A nanobody against a Blastococcus endonuclease domain-containing protein

The target was an endonuclease domain-containing protein from Blastococcus, possibly a single domain of it, and the binder was a nanobody. All structures and effects on binding described here were predicted by computation rather than measured in a laboratory.

Target sequence: MPVTSALRTAWDVAALESLGTAVSALDAMVRAGSVDQAALDSMVRSGAGRWGVTRVRRAVGLIDPRAASPPESRVRVALVMAGLQPVLQYEIETHEGLVHVDLAFPEARLAVEYEGAYHFEEDQIVRDDARYARLRRAGWTVIRLSAADLRDLDAVVARIRAALA

Starting nanobody: QVQLQESGGGLVQAGGSLRLSCAASGRISLNTIMGWYRQAPGKERELVATILSFGGTNYADSVRGRFTIARDNAKNTVYLQMNSLNPEDTAVYYCNARPVYASPRTTYDYWGQGTQVTVSS

Predicted structure:
Amino acid sequence: MPVTSALRTAWDVAALESLGTAVSALDAMVRAGSVDQAALDSMVRSGAGRWGVTRVRRAVGLIDPRAASPPESRVRVALVMAGLQPVLQYEIETHEGLVHVDLAFPEARLAVEYEGAYHFEEDQIVRDDARYARLRRAGWTVIRLSAADLRDLDAVVARIRAALA
Amino acid sequence: QVQLQESGGGLVQAGGSLRLSCAASGRISLNTIMGWYRQAPGKERELVATILSFGGTNYADSVRGRFTIARDNAKNTVYLQMNSLNPEDTAVYYCNARPVYASPRTTYDYWGQGTQVTVSS
Repeated sequence: MPVTSALRTAWDVAALESLGTAVSALDAMVRAGSVDQAALDSMVRSGAGRWGVTRVRRAVGLIDPRAASPPESRVRVALVMAGLQPVLQYEIETHEGLVHVDLAFPEARLAVEYEGAYHFEEDQIVRDDARYARLRRAGWTVIRLSAADLRDLDAVVARIRAALA
Repeated sequence: QVQLQESGGGLVQAGGSLRLSCAASGRISLNTIMGWYRQAPGKERELVATILSFGGTNYADSVRGRFTIARDNAKNTVYLQMNSLNPEDTAVYYCNARPVYASPRTTYDYWGQGTQVTVSS
């Protein structure tokens, strides 16, 4: 079967980039429709013995195109590699309505949110604080991660693991 | 549609070993986690072990060091080697396959029918 340029790009990225970067790129490609999960699985299975296949298999085994951004992909990959099982795109029912969170551990009532540097308005800060207050009133713990936090994903995992204890 | 079939259960004396197998009837996507759960009489089903397609594993504390999970992606099969068994390990053991990232709306969380493991003193 001929390999499309999209599938070749997916292999190269997955084989050559760090795990978090590779998964983020694959998530984006699947989300955009350039490749699909079945094509990636077939490529890995038929690629036994091919250079990079161990790295490609690992990255393909961790994709989920529901991730909204590369930081979210990196955090979720770190959590899975540490043996944790985050729930993606979870909706929390509160008496004040539904609240959507990107990462959750529902049995522990823990939400994990990435707050990038794209906050640039006072109104957005106020809306975020109100949202987190609603989650806390509903009995949820919220861990808010910054870009600086992502420089040490091991520390991020440790914070989350401590909150799950 | 995927079906999971467990085998390898049975009766064993305390201190003994058993090896469980779970074969899937169709291909399992590589972003699927496979694993074993167990349910003792009168108790809720509990996690025993999970394994990712590339070999990352997780174990319940009660079985860590005694049980080993393994996965053969080419055969769509997962194995559970159970050593140093004690009567507390007596349960129905269920094979499970589901997306690596759980979702409230997932439609392919697959379960086997279970295989009985009985450990006598």

Numbering ran sequentially along each chain, without an antibody numbering scheme. The site on the target spanned three helical stretches (Q37 to R45, R57 to L62 and E72 to A82), the adjoining loops and the strand residue Y90. It mixed charged side chains with nonpolar ones such as L62, V80, M81 and L88. The nanobody's CDR1 loop lay by target D41 and R45, CDR2 by R58 and M81, and CDR3 by R66, R76 and L88. Each step was compared with the reference, the best design up to that point.

Step 1. The swap Y101→F was predicted to improve binding and became the reference. In CDR3, the tyrosine had hydrogen-bonded to target R76 and the L62 backbone. Phenylalanine gave up both bonds but kept the packing against L62, D64, R76, V80 and L88, and its backbone gained a hydrogen bond to target R66. The hydroxyl's bonds may not have repaid the cost of removing it from water.

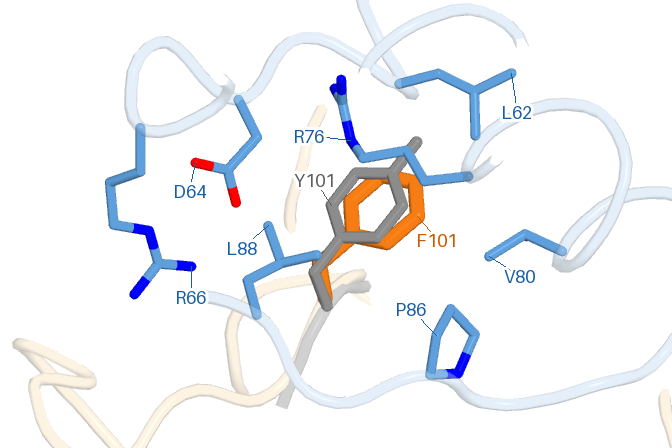
Y101→F among target L62, R76, V80 and L88, with the old side chain gray, the new one orange and target residues blue. Only one of the repeated predictions is pictured each time, with dashes for its possible hydrogen bonds; the description keeps to bonds found in a majority of the models.

Step 2. With F54→P, the nanobody was expected to be a far weaker binder. This CDR2 ring had rested against target R57, R58, G61, L62 and M81, and the variant could not be placed reliably. Proline removed a broad packing surface and restricted the backbone, either of which could have been responsible.

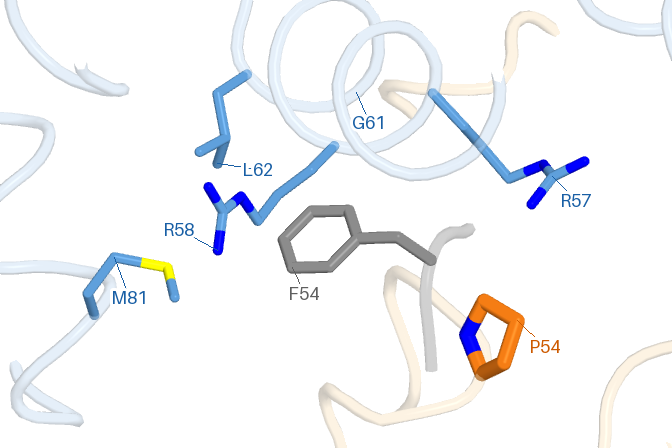
F54→P, laid onto the earlier pose, beside target R57, R58, G61, L62 and M81.

Step 3. R27→Q + G56→Y came out ahead in the prediction, and both swaps were carried forward. Neither old residue had a steady target contact in the reference. The CDR1 glutamine now lay against target R45, and the CDR2 tyrosine against target M81. Removing a positive charge near an arginine and covering a methionine were both plausible gains, but their shares could not be separated.

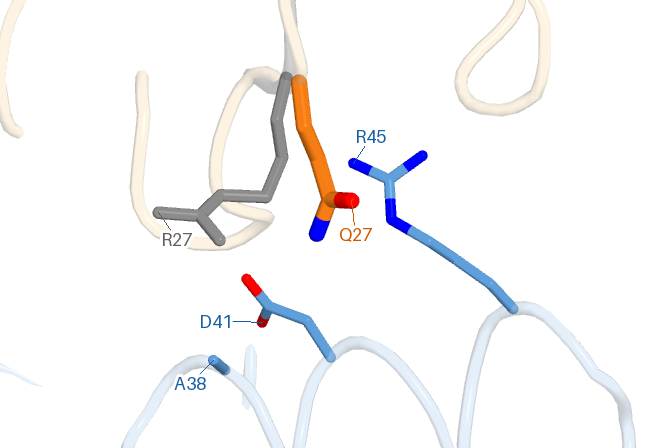
R27→Q near target A38, D41 and R45.

Step 4. P99→E was predicted to impair binding severely. The CDR3 proline had only grazed target R66, yet the variant had no dependable binding geometry. Lost contacts did not explain this; the proline may have held the loop in shape.

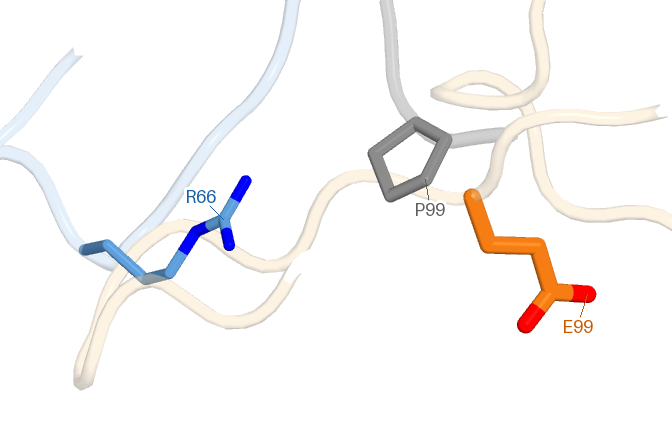
P99→E, laid onto the earlier pose, near target R66.

Step 5. The design with R98→G + S103→Y was predicted to bind better and became the reference. In CDR3, position 98 had no stable contact just before or after the swap. Serine 103 had touched target L88 and bonded to its backbone, whereas tyrosine spread across D64, R66, E72, L88 and Q89 and hydrogen-bonded to E72. A ring with a polar tip appeared to suit this largely polar patch, although the glycine may also have helped.

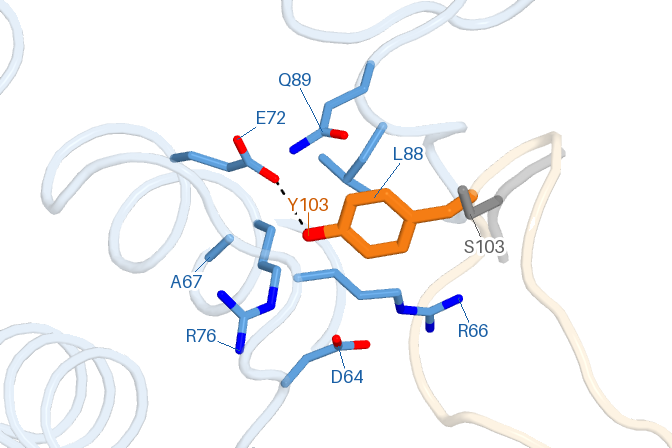
S103→Y among target D64, R66, E72, L88 and Q89.

Step 6. S53→L + F54→I came out far behind in the prediction. Serine had brushed target R57 and G61, and leucine found no lasting partner. Isoleucine kept the ring's contacts with R58 and L62 but lost R57, G61 and M81, while binder L30 lost its backbone bond to target D41. New contacts from binder L52 and Y56 apparently could not compensate.

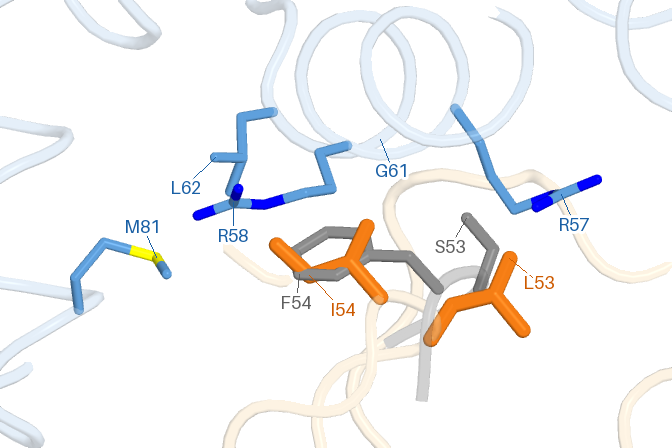
S53→L + F54→I beside target R57, R58, G61, L62 and M81.

Step 7. L30→T + F101→L gave a much weaker expected binder. In CDR1, L30 had packed against target D41, V44 and R45, while F101 had sat among L62, D64, R76, V77 and V80. No trustworthy complex emerged. Both swaps reduced nonpolar surface, and either might have been the cause.

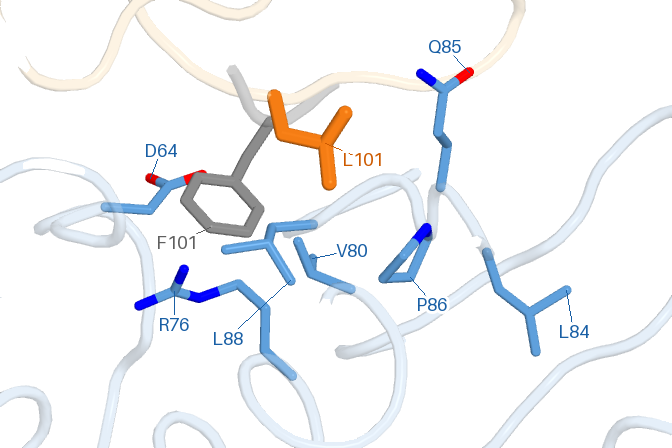
F101→L near target D64, R76, V80 and L88.

Step 8. After L52→E + Y56→S, the nanobody was predicted to bind far worse. Binder L52 had lightly touched target L62, and Y56 had covered target M81 and bonded to its backbone. The variant's placement was uncertain, but a charge beside nonpolar residues and the loss of the ring were both likely costs.

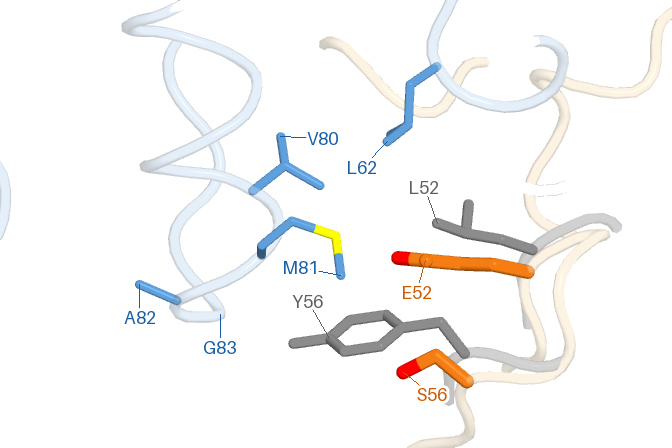
L52→E + Y56→S near target L62, V80 and M81.

Step 9. I28→V + F54→L fell far behind in the prediction. No reliable arrangement was found for the complex. Binder I28 had bonded to target R45 through its backbone, which valine could in principle also do. Suspicion therefore fell more on the loss of the F54 ring, although this pair did not isolate it.

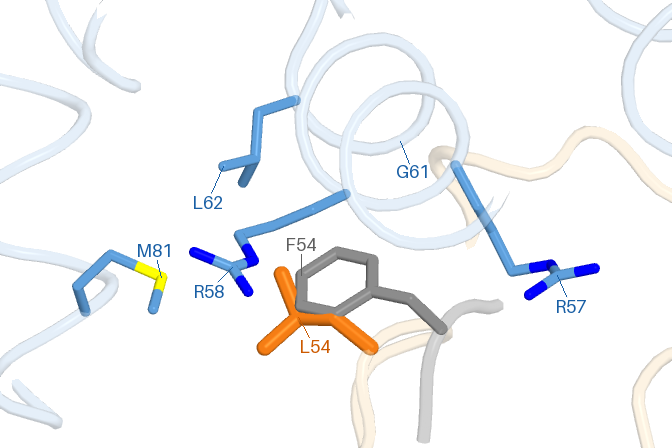
F54→L beside target R57, R58, G61, L62 and M81.

Step 10. F54→Q + F101→W was predicted to impair binding greatly. Glutamine bonded to the backbone of target R58 and G61 but lost R57 and M81. Tryptophan kept the backbone bond to target R66, yet left the phenylalanine's packing partners for P65, and the nanobody shifted. The larger ring may not have fitted the original space.

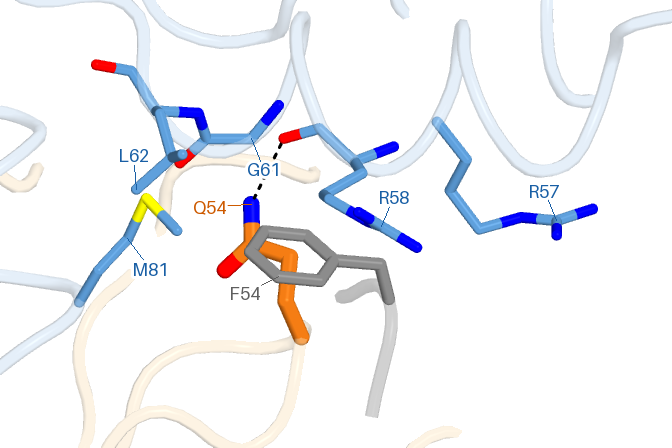
F54→Q beside target R57, R58, G61, L62 and M81.

Step 11. With F101→Y + Y103→W, a far weaker binder was expected. Tyrosine 101 regained its bonds to target L62 and R76, an arrangement that had already proved less favorable in the prediction at step 1. Tryptophan 103 left the E72 patch for target V87, Y90, P106 and E107, and binder A102 lost its backbone pairing with target L88, suggesting a disturbed CDR3.

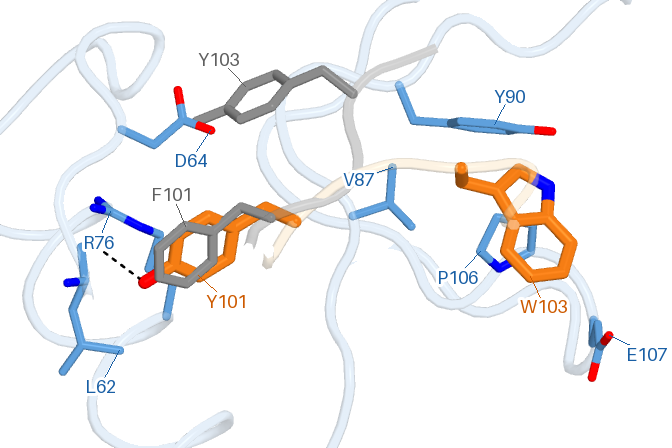
F101→Y + Y103→W with target L62, D64, R76, V87, Y90, P106 and E107.

Step 12. Y56→S + Y103→G was predicted to bind worse. Serine lost the hold on target M81, and glycine only skimmed target R66, V87 and L88, with no bond to E72. The setback suggested that at least one of the two tyrosines was useful, though it was milder than those involving binder F54.

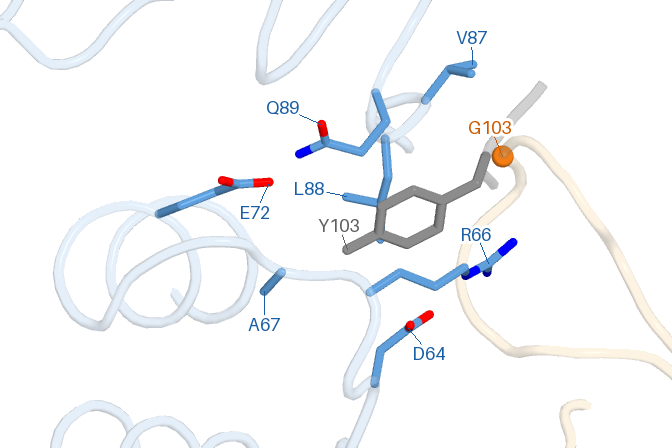
Y103→G near target D64, R66, E72, L88 and Q89.

Step 13. L30→M + Y103→F came out behind in the prediction. Methionine kept the backbone bond to target D41 but lost V44. Phenylalanine, unable to hydrogen-bond to target E72 through its side chain, moved to V87, Y90, P106 and E107 as tryptophan had, and binder A102 again lost its pairing with target L88. The tyrosine hydroxyl may thus have fixed the ring's position.

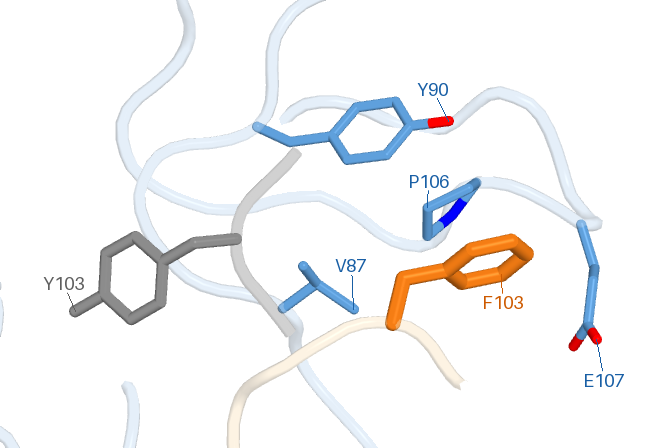
Y103→F, with the old binder laid onto the new pose, near target V87, Y90, P106 and E107.

Step 14. For F54→N + Y103→F, much worse binding was predicted. The variant had no convincing placement. It lacked both the ring that had covered target L62 and M81 and the hydroxyl suited to target E72. The steeper fall than in step 13 pointed to the small, polar asparagine.

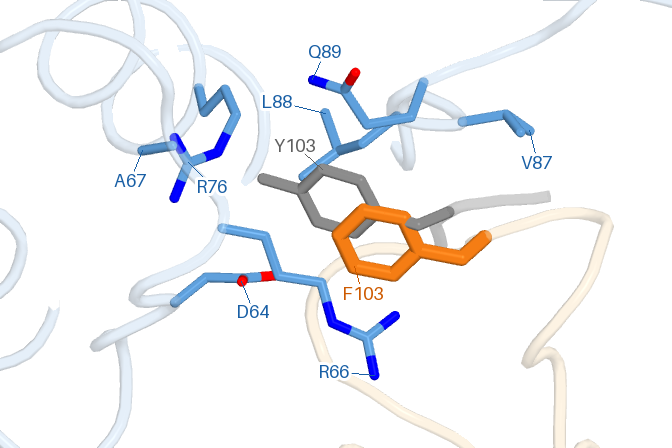
Y103→F near target D64, R66, R76, L88 and Q89.

Step 15. F54→I alone was predicted to impair binding severely. Isoleucine still reached target R58, L62 and M81 but not R57 or G61. Binder N31 also lost its bond to target Q37, and binder Y56 its bond to the M81 backbone. Nonpolar character was apparently not enough without the reach and flat face of the ring.

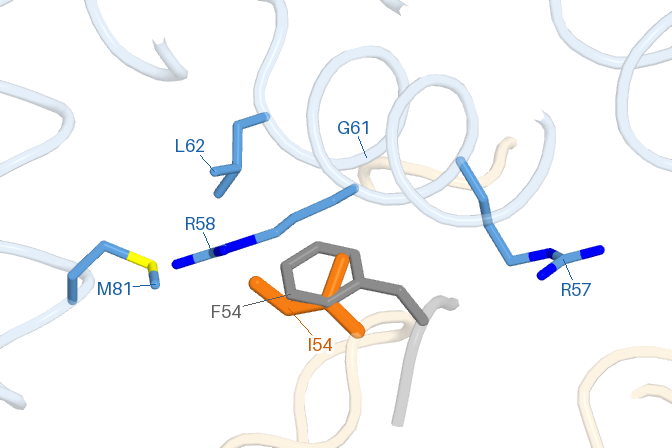
F54→I beside target R57, R58, G61, L62 and M81.

Step 16. N31→V + V100→P was expected to make a much weaker binder. The CDR1 asparagine had hydrogen-bonded to target Q37 and the I63 backbone, while V100 in CDR3 had made only glancing contacts. The complex could not be modelled with confidence. Valine's side chain could not replace those bonds, and a proline next to binder P99 may have strained the loop.

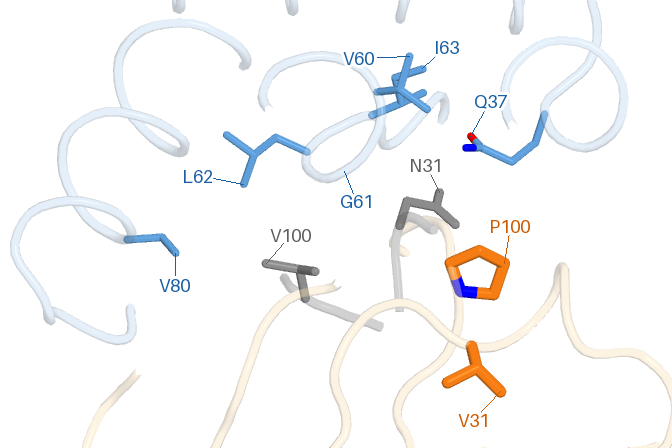
N31→V + V100→P, laid onto the earlier pose, near target Q37, G61, I63 and V80.

The best design was the reference set at step 5, carrying R27→Q + G56→Y + R98→G + Y101→F + S103→Y. It was predicted to bind far better than the starting nanobody, and its interface was modelled with confidence.

Final nanobody: QVQLQESGGGLVQAGGSLRLSCAASGQISLNTIMGWYRQAPGKERELVATILSFGYTNYADSVRGRFTIARDNAKNTVYLQMNSLNPEDTAVYYCNAGPVFAYPRTTYDYWGQGTQVTVSS

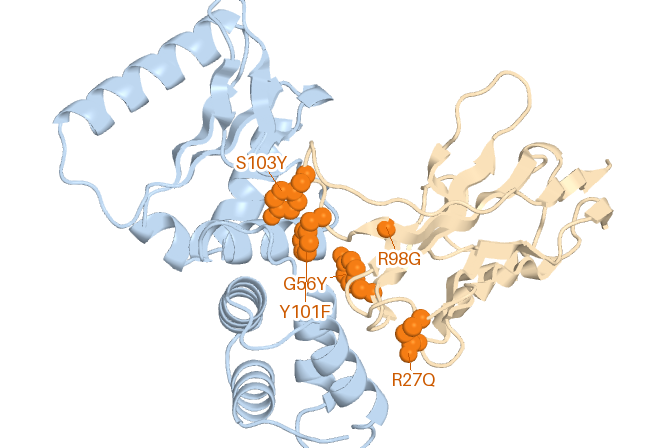
The whole final complex, with the target pale blue, the binder pale orange and the side chains that differ from the start as orange spheres.

The predictions favored a binder built around aromatic side chains, each matched to its patch. The clearest cases, supported by single swaps, were phenylalanine at 54, against the target helix from R57 to L62, and phenylalanine rather than tyrosine at 101, among target L62, R76 and V80. Paired swaps gave less direct support for tyrosine at 103, bonded to target E72, and tyrosine at 56, over target M81. Neutral Q27 beside target R45 and glycine at 98 arrived with those tyrosines and were never tested alone.

The favored design also kept binder L30 against target D41 and V44, the hydrogen-bonding amide of N31, proline at 99, and backbone bonds from binder I28 and N73 to target R45 and from A102 to target L88. The predictions disfavored every replacement tried for F54, whether aliphatic, polar or proline, and every design that exchanged F101 or Y103, even for another aromatic residue. Designs with glutamate at 52 or 99 also fared badly in the prediction, despite the arginines around the site.